User: What chemical problem does a binder face on this OB-fold, tRNA/helicase-type nucleic acid binding protein from Desulfatibacillum?

Target: MEPEVWEKGCMESDRIRWCEDGRYVKACGRVIIIHTPPTKSGKRVMFITLEDARGLFDVTVFENVSKRCAKIVLSQTVLVVEGVVNRFGLRGVSILARNIRASRRAND

Starting minibinder, 73 residues: GRRVILLLSFNARDGGAFEKLYSIVGDYMSPEMIRSFLRSKGPETYIIRLDDKRMLVIIKRNDIVNVYFIVDN

A model of the two together, with the target as the first chain:
């Protein structure tokens, strides 16, 4: 199934790259990489790299959201992410996830 | 069903650790990512999805690196 039929209303990765800091967005992509780095505070963060038809985009998932969605993130191929664009450094962009769910159209 | 296969287990501080990990994940992780992973203190995990059915799971804990290959049916 091609990415453009996965989920309606998603912003594509090449547009997310240029969004204003703090903009609320909905994005859909195939899971490519999940990274859980070491923690000093005891609070875990998860980084997810997703792919859509236009390229890659990154999602940051803090502990409060990951507690609700970790099973979905680890078991599902295509995710729908809603959250806030965070810009950092010169060109860094990530979505700070508020909610993550499985794409119904792609994971069946 | 899910099949889990342990491909490698080694100490992150061993000589040759970089080469061992690179041999499996070099198409997915840059040399810098691999070095950072091996050098860092504390538990760290990468999961790399190869396709709809296959993934690599790299777990470091107490300086022991385990690399798993997971196949879903």
């Amino acid at each position: 199934m091609e990415p453009e039929v996965w989920e309606k209303g998603c912003m594509e990765s090449d547009r997310i790259r240029w969004c204003e800091d703090g903009r609320y967005v909905k994005a859909c992509g195939r899971v490519i990489i999940i990274h859980t780095p070491p923690t000093k505070s005891g609070k875990r963060v998860m980084f997810i790299t997703l792919e859509d038809a236009r390229g890659l985009f990154d999602v940051t998932v803090f502990e409060n959201v990951s507690k609700r969605c970790a099973k979905i993130v680890l078991s599902q191929t295509v995710l729908v992410v809603e959250g806030v664009v965070n810009r950092f450094g010169l060109r860094g962009v990530s979505i700070l996830a508020r909610n993550i769910r499985a794409s119904r159209r792609a994971n069946d | 069903g899910r099949r889990v296969i342990l491909l490698l287990s080694f100490n992150a501080r061993d000589g040759g650790a970089f080469e061992k990990l690179y041999s499996i994940v070099g198409d997915y992780m840059s040399p810098e990512m691999i070095r950072s992973f091996l050098r860092s203190k504390g538990p760290e995990t990468y999961i790399i999805r190869l396709d709809d059915k296959r993934m690599l799971v790299i777990i470091k804990r107490n300086d022991i690196v385990n690399v798993y290959f997971i196949v879903d049916n």

Expert: It must satisfy the backbone hydrogen-bonding groups along a strand edge while accommodating greasy isoleucines, a histidine and adjoining prolines. The binding effects described here are predicted from computed structures, not measured.

The binder's second strand runs along that edge, with Thr45, Ile47 and Arg49 pairing backbone to backbone with target Thr36, Ile34 and Ile32, respectively. Binder Glu44 and Tyr46 hydrogen-bond to target His35.

User: Does the binder variant with Pro43Ile and Glu44Asp bind less or more avidly?

Expert: More avidly, by prediction, so it becomes the working design. Loop position 43 still only grazes the target. The shorter Asp44 keeps the hydrogen bond to target His35 and contact with Pro38, but loses Pro37, while binder Ser40 now rests against Pro38. Neither substitution can be credited alone.

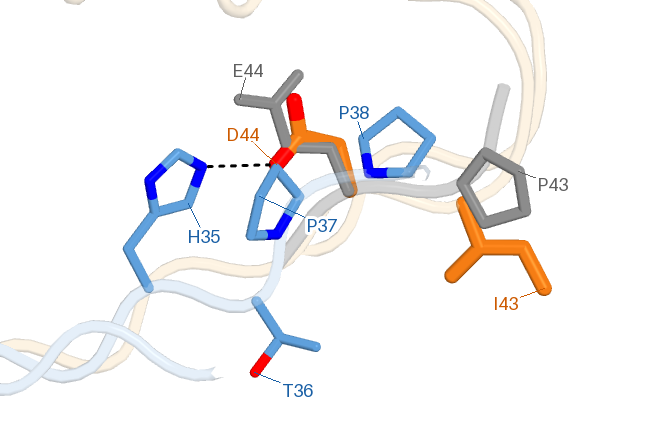
Glu44Asp and Pro43Ile beside target His35 to Pro38, with old side chains gray, new ones orange and target residues blue. Throughout, dashed lines are the polar contacts of just the one model drawn; some don't hold up in repeat predictions, and the text doesn't count them.

User: True or false: Tyr28Ile with Ile43Val would outperform the working design.

Expert: False, it is predicted to underperform. Loop residue 28 goes from brushing target Ile32 and Ile33 to sitting against Ile33, and Val43 stays peripheral. That added hydrophobic contact does not explain the decline.

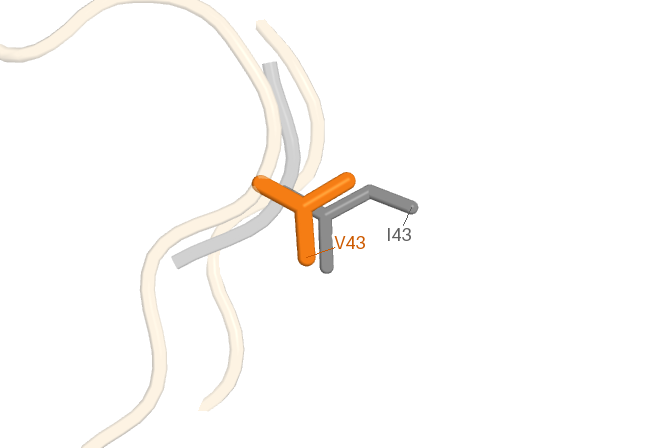
Ile43Val, with no target residue close enough to draw.

User: Would Asp44Lys with Arg49Ala make a stronger or weaker binder?

Expert: Much weaker in the prediction, with no reliable placement on the target. Lysine cannot accept a hydrogen bond from target His35 as aspartate can. Alanine keeps the backbone groups that pair with target Ile32 but favors strands less. Either could matter.

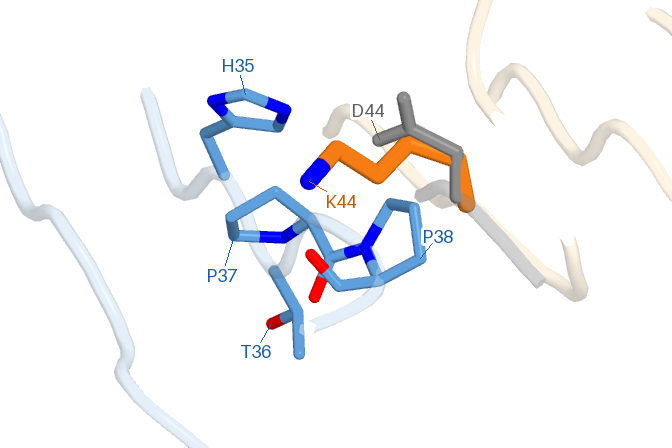
Asp44Lys overlaid on the earlier pose, near target His35 to Pro38.

User: Assess whether Tyr46Leu with Ile47Arg damages binding.

Expert: It does; predicted binding suffers badly, and the docking becomes uncertain. Tyr46 lies against target Ile33 and His35, and leucine lacks its ring and hydrogen-bonding hydroxyl. Arginine also brings charge beside greasy target Ile34, probably a poor match.

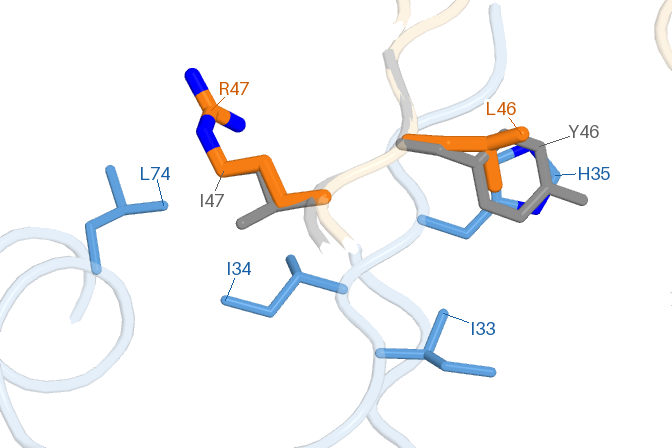
Ile47Arg and Tyr46Leu with target Ile33, Ile34, His35 and Leu74.

User: Is the binder improved by Ile43Val, Tyr46Asn and Arg49Gln?

Expert: It appears not; computed binding worsens sharply, leaving no trustworthy arrangement. Position 43 is marginal, but the others lie in the pairing strand. Asparagine can hydrogen-bond, yet seems too small to cover target Ile33 like tyrosine, and glutamine removes the charge opposite target Ile32.

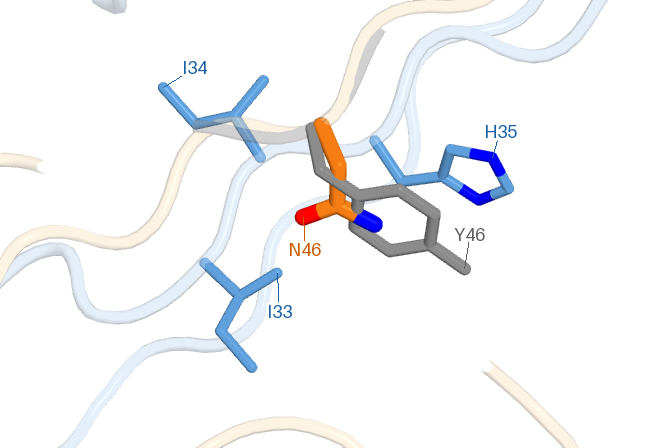
Tyr46Asn overlaid on the earlier pose, near target Ile33 to His35.

User: Is the variant with Tyr28Lys, Ser40Lys and Arg49Lys worth pursuing?

Expert: No, it is expected to bind far worse and finds no dependable fit. Binder Tyr28 skims target Ile32 and Ile33, and Ser40 touches Pro38. Lysines there may be unwelcome on an arginine-rich target, though the shift from arginine to lysine at 49 is not separated out.

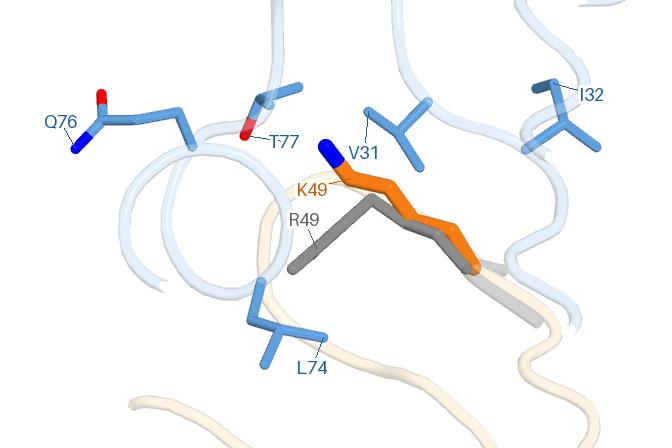
Arg49Lys overlaid on the earlier pose, near target Val31, Ile32 and Leu74.

User: Do Thr45His, Arg49Tyr and Asp52Ala make binding less or more avid?

Expert: Far less avid, as modelled, with no settled position. Thr45 and Arg49 pair through the backbone with target Thr36 and Ile32, and bulky rings might disturb that alignment. Loop residue Asp52 only skirts target Thr77.

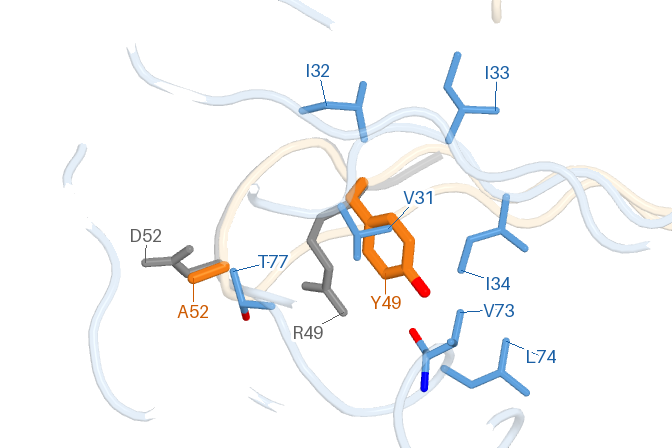
Arg49Tyr and Asp52Ala overlaid on the earlier pose, near target Ile32, Leu74 and Thr77.

User: True or false: Ile43Val with Arg49Lys would beat the working design.

Expert: False, the two are predicted roughly to tie, so the working design stays. Val43 remains marginal. Lys49 preserves the backbone bond to target Ile32 and leans against Val31 and Ile32. Another long, positive side chain seems acceptable here, suggesting that earlier declines involving either substitution owe more to its companions.

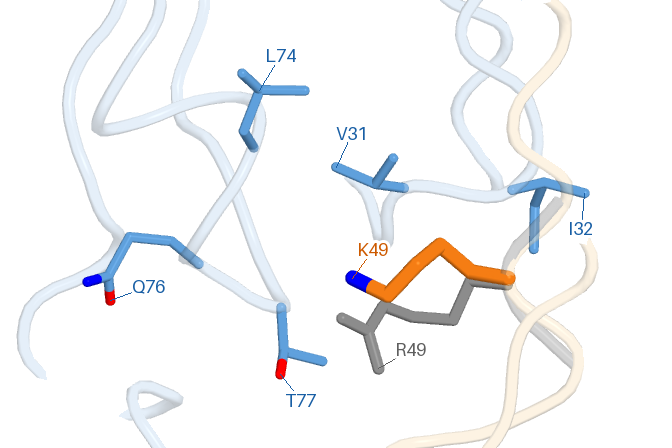
Arg49Lys with target Val31, Ile32, Leu74, Gln76 and Thr77.

User: With Tyr28Phe and Tyr46Trp, is the binder stronger or weaker?

Expert: Weaker, by prediction. Phe28 loses tyrosine's faint target contact. Trp46 still covers target Ile33 and His35 and keeps the hydrogen bond, so a polar aromatic can apparently fill this role. Binder Ile47 gains contact with target Ile34, and binder Asp52 forms a salt bridge with target Arg30, leaving the decline without a clear explanation.

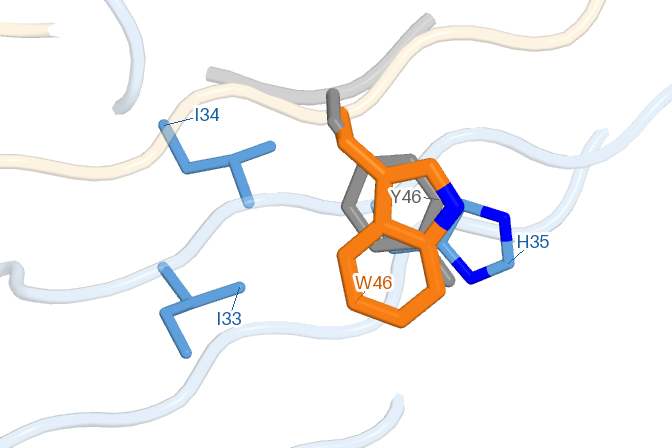
Tyr46Trp with target Ile33, Ile34 and His35.

User: Assess whether Thr45Leu, Tyr46Thr and Ile48Trp harm binding.

Expert: They do; predicted binding drops steeply, with no credible complex. Leucine removes a strand-favoring branched residue opposite target Thr36, and threonine removes the ring over target Ile33 and His35. Tryptophan may crowd the spot where Ile48 lightly meets target Ile32 and Ile33.

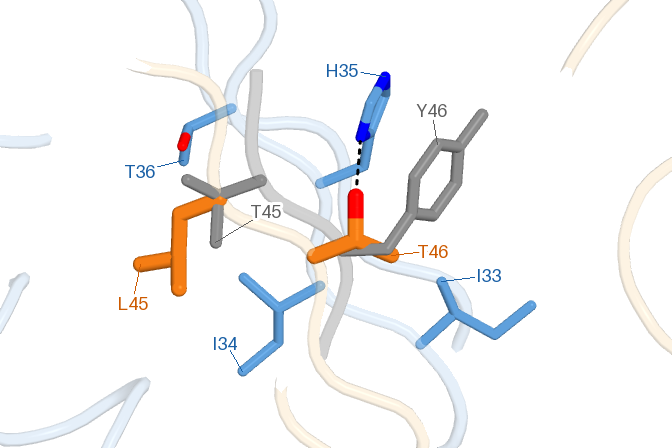
Thr45Leu and Tyr46Thr with target Ile33 to Thr36.

User: Is the design improved by Gly42Tyr, Ile47Leu and Arg49Glu?

Expert: It appears not; modelled binding is far worse and the placement doubtful. Gly42, just within reach of target Pro38, may give its loop needed flexibility. Opposite target Ile34 and Ile32, leucine favors strands less than isoleucine, and glutamate reverses a charge.

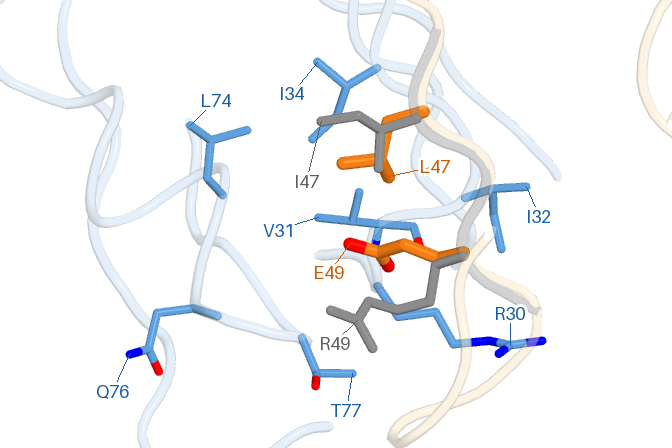
Ile47Leu and Arg49Glu overlaid on the earlier pose, near target Arg30, Ile32 and Ile34.

User: Are Ile47Glu, Ile48Arg and Asp52Gln worth pursuing together?

Expert: No, predicted binding is much worse, and no convincing orientation emerges. Two binder isoleucines facing target Ile32 to Ile34 become charged, and shielding charges from water is probably costly there. Position 52 has little target contact to lose.

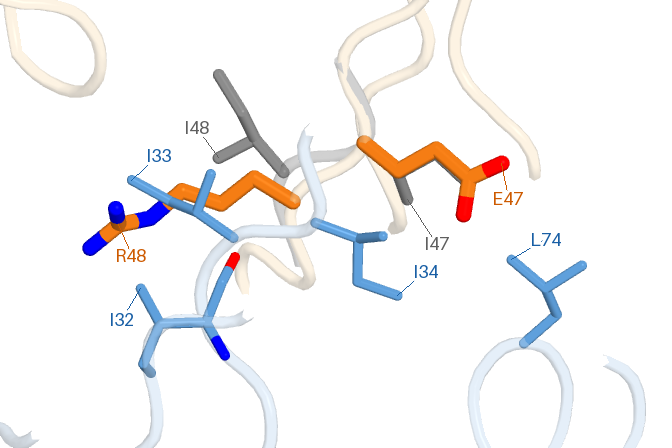
Ile47Glu and Ile48Arg overlaid on the earlier pose, near target Ile32 to Ile34 and Leu74.

User: Does the variant with Tyr22His, Lys41Asp and Phe69Leu bind less or more avidly?

Expert: Far more avidly, by prediction, and it becomes the working design. Position 22 in the first helix and 69 in the fourth strand make no lasting target contact before or after, while loop position 41 still just grazes target Pro38. Contacts do not explain the gain. Better charge complementarity or internal packing is possible, but no substitution is isolated.

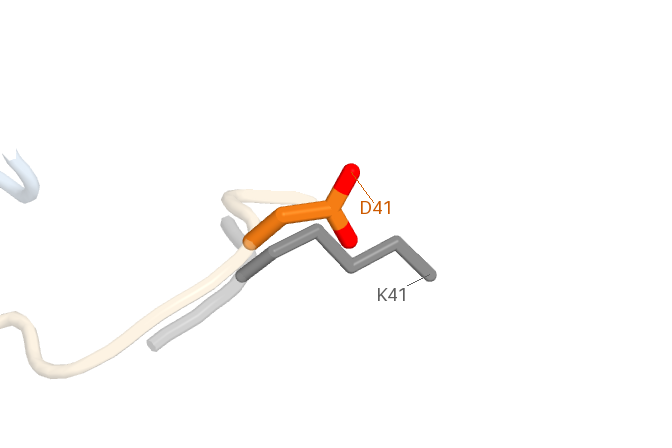
Lys41Asp, with no target residue close enough to draw.

User: True or false: adding Ser30Pro, Ile43Asp and Asp44Glu would outperform that design.

Expert: False, it is predicted to underperform by a wide margin. Binder position 30 stays off the target. Asp43 gains a backbone hydrogen bond to target Arg44, and binder Glu44 keeps its bond to target His35 and regains Pro37. However, binder Ser40 leaves target Pro38. The loop may shift, or the new proline may strain the fold.

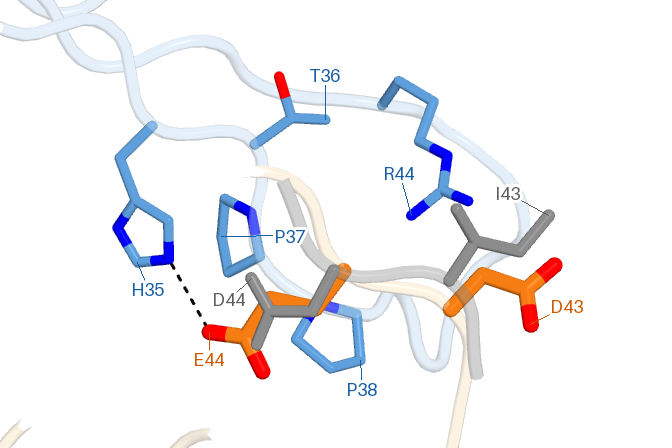
Asp44Glu and Ile43Asp with target His35 to Pro38 and Arg44.

User: Would Asp41Met with Tyr46Arg give a stronger or weaker binder?

Expert: Far weaker, as computed, with no secure docking. Methionine removes a negative charge at the fringe near target Pro38. Arginine can donate hydrogen bonds, but its flexible, charged chain probably replaces tyrosine's ring poorly over target Ile33 and His35.

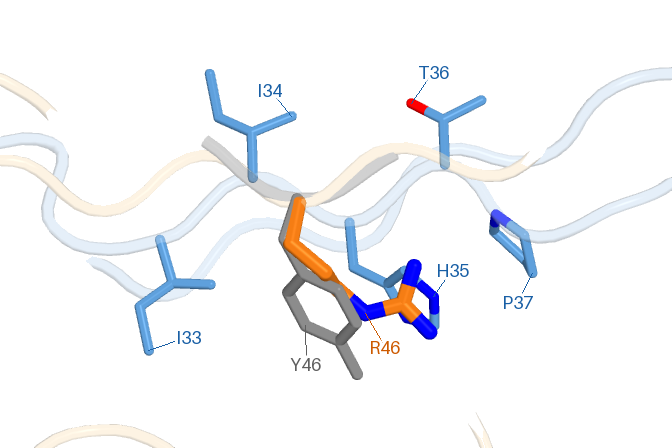
Tyr46Arg overlaid on the earlier pose, near target Ile33 to Pro37.

User: Assess whether Tyr46Arg with Ile47Phe damages binding.

Expert: It does; expected binding falls heavily, and the binder's position is unresolved. The ring against target Ile33 and His35 is again missing. Phenylalanine stays hydrophobic opposite target Ile34 but may be too bulky. Sharing Tyr46Arg with the previous variant makes that substitution suspect without isolating it.

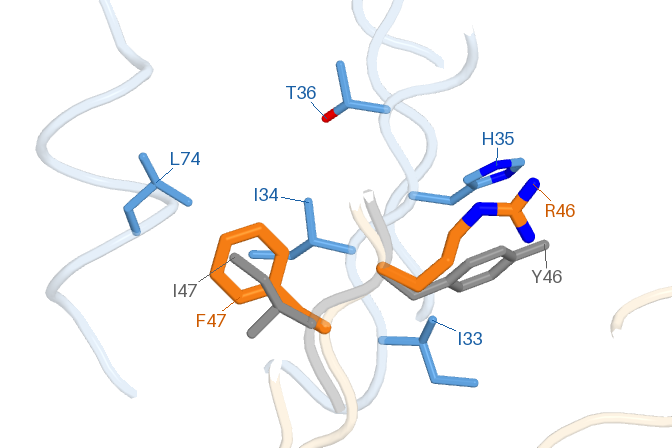
Ile47Phe and Tyr46Arg overlaid on the earlier pose, near target Ile33 to Thr36 and Leu74.

User: Is the binder improved by Asp41Glu and Asp44Tyr?

Expert: It appears not; predicted binding worsens. Glu41 stays peripheral. Tyr44 hydrogen-bonds to target His35, as aspartate does, and spreads across His35 to Pro38, but binder Tyr46 loses its own bond to that histidine. The larger residue may gain surface at its neighbor's expense.

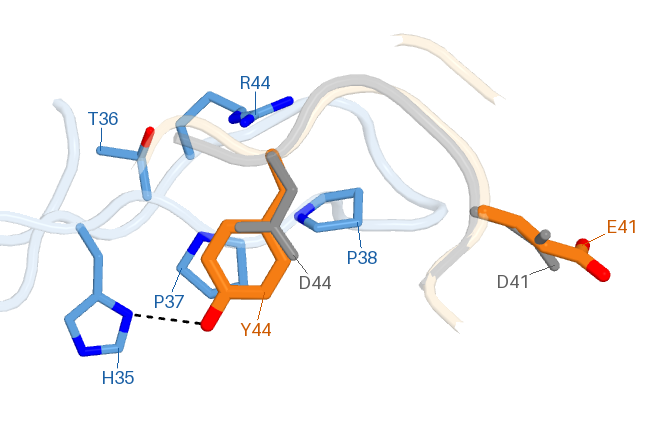
Asp44Tyr and Asp41Glu with target His35 to Pro38 and Arg44.

User: Is the variant with Asp44Asn and Tyr46Ala worth pursuing?

Expert: No, it is predicted to bind far worse, without a believable fit. Both partners of target His35 change. Asparagine could still hydrogen-bond, though it is uncharged, whereas alanine offers no side-chain bond and little cover for target Ile33.

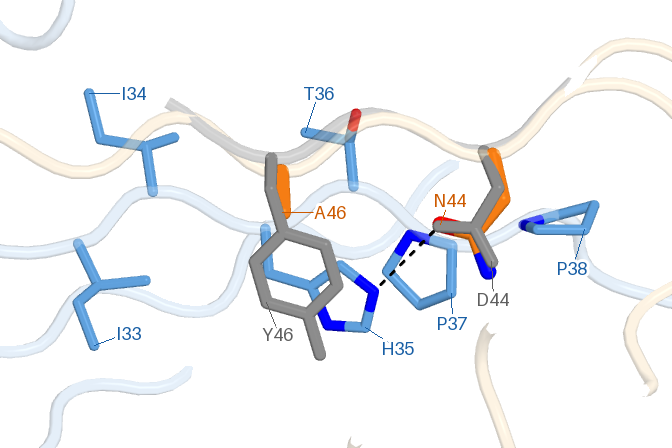
Asp44Asn and Tyr46Ala overlaid on the earlier pose, near target Ile33 to Pro38.

User: Do Thr45Asn, Ile47Thr and Arg49His make binding less or more avid?

Expert: Much less avid, by prediction, with no well-defined complex. These positions supply the backbone pairing with target Thr36, Ile34 and Ile32. Asparagine favors strands poorly, threonine is less greasy, and histidine lacks the long chain that may help Arg49 lie against Ile32.

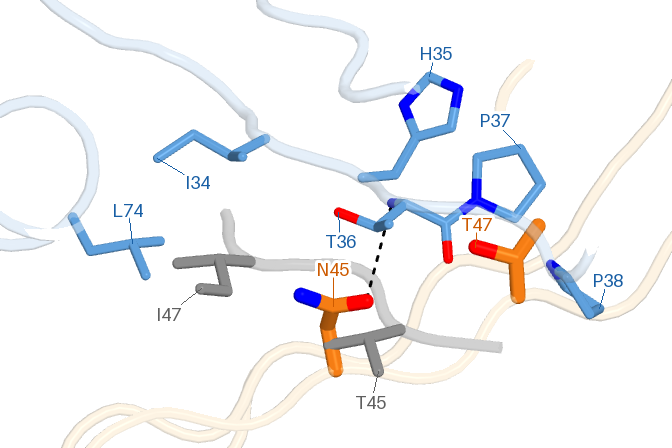
Thr45Asn and Ile47Thr overlaid on the earlier pose, near target Ile34 to Pro38 and Leu74.

User: Which design comes out best, and what does this target want?

Expert: The best carries Tyr22His, Lys41Asp, Pro43Ile, Glu44Asp and Phe69Leu. Its modelled interface is confident, and it is predicted to bind far better than the start.

Final sequence: GRRVILLLSFNARDGGAFEKLHSIVGDYMSPEMIRSFLRSDGIDTYIIRLDDKRMLVIIKRNDIVNVYLIVDN

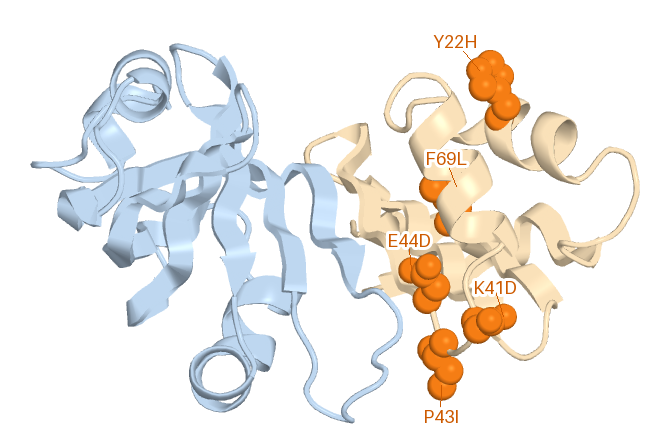
The final complex, with target pale blue, binder pale orange and side chains differing from the start as orange spheres.

The predictions favor a binder strand paired along target Ile32 to Thr36, with strand-forming Thr45, hydrophobic Ile47 and Ile48, and a long, positive arginine or lysine at 49. They favor Tyr46, which covers target Ile33 and hydrogen-bonds to His35, alongside a short Asp44 that shares that histidine and a small Ser40 against target Pro38.

They disfavor variants that remove the aromatic ring at 46, put charge at 47 or 48, or enlarge residue 44. Because substitutions come in groups, these preferences are inferences. Extra contact alone is an unreliable guide, and the largest predicted gain comes from residues that hardly meet the target.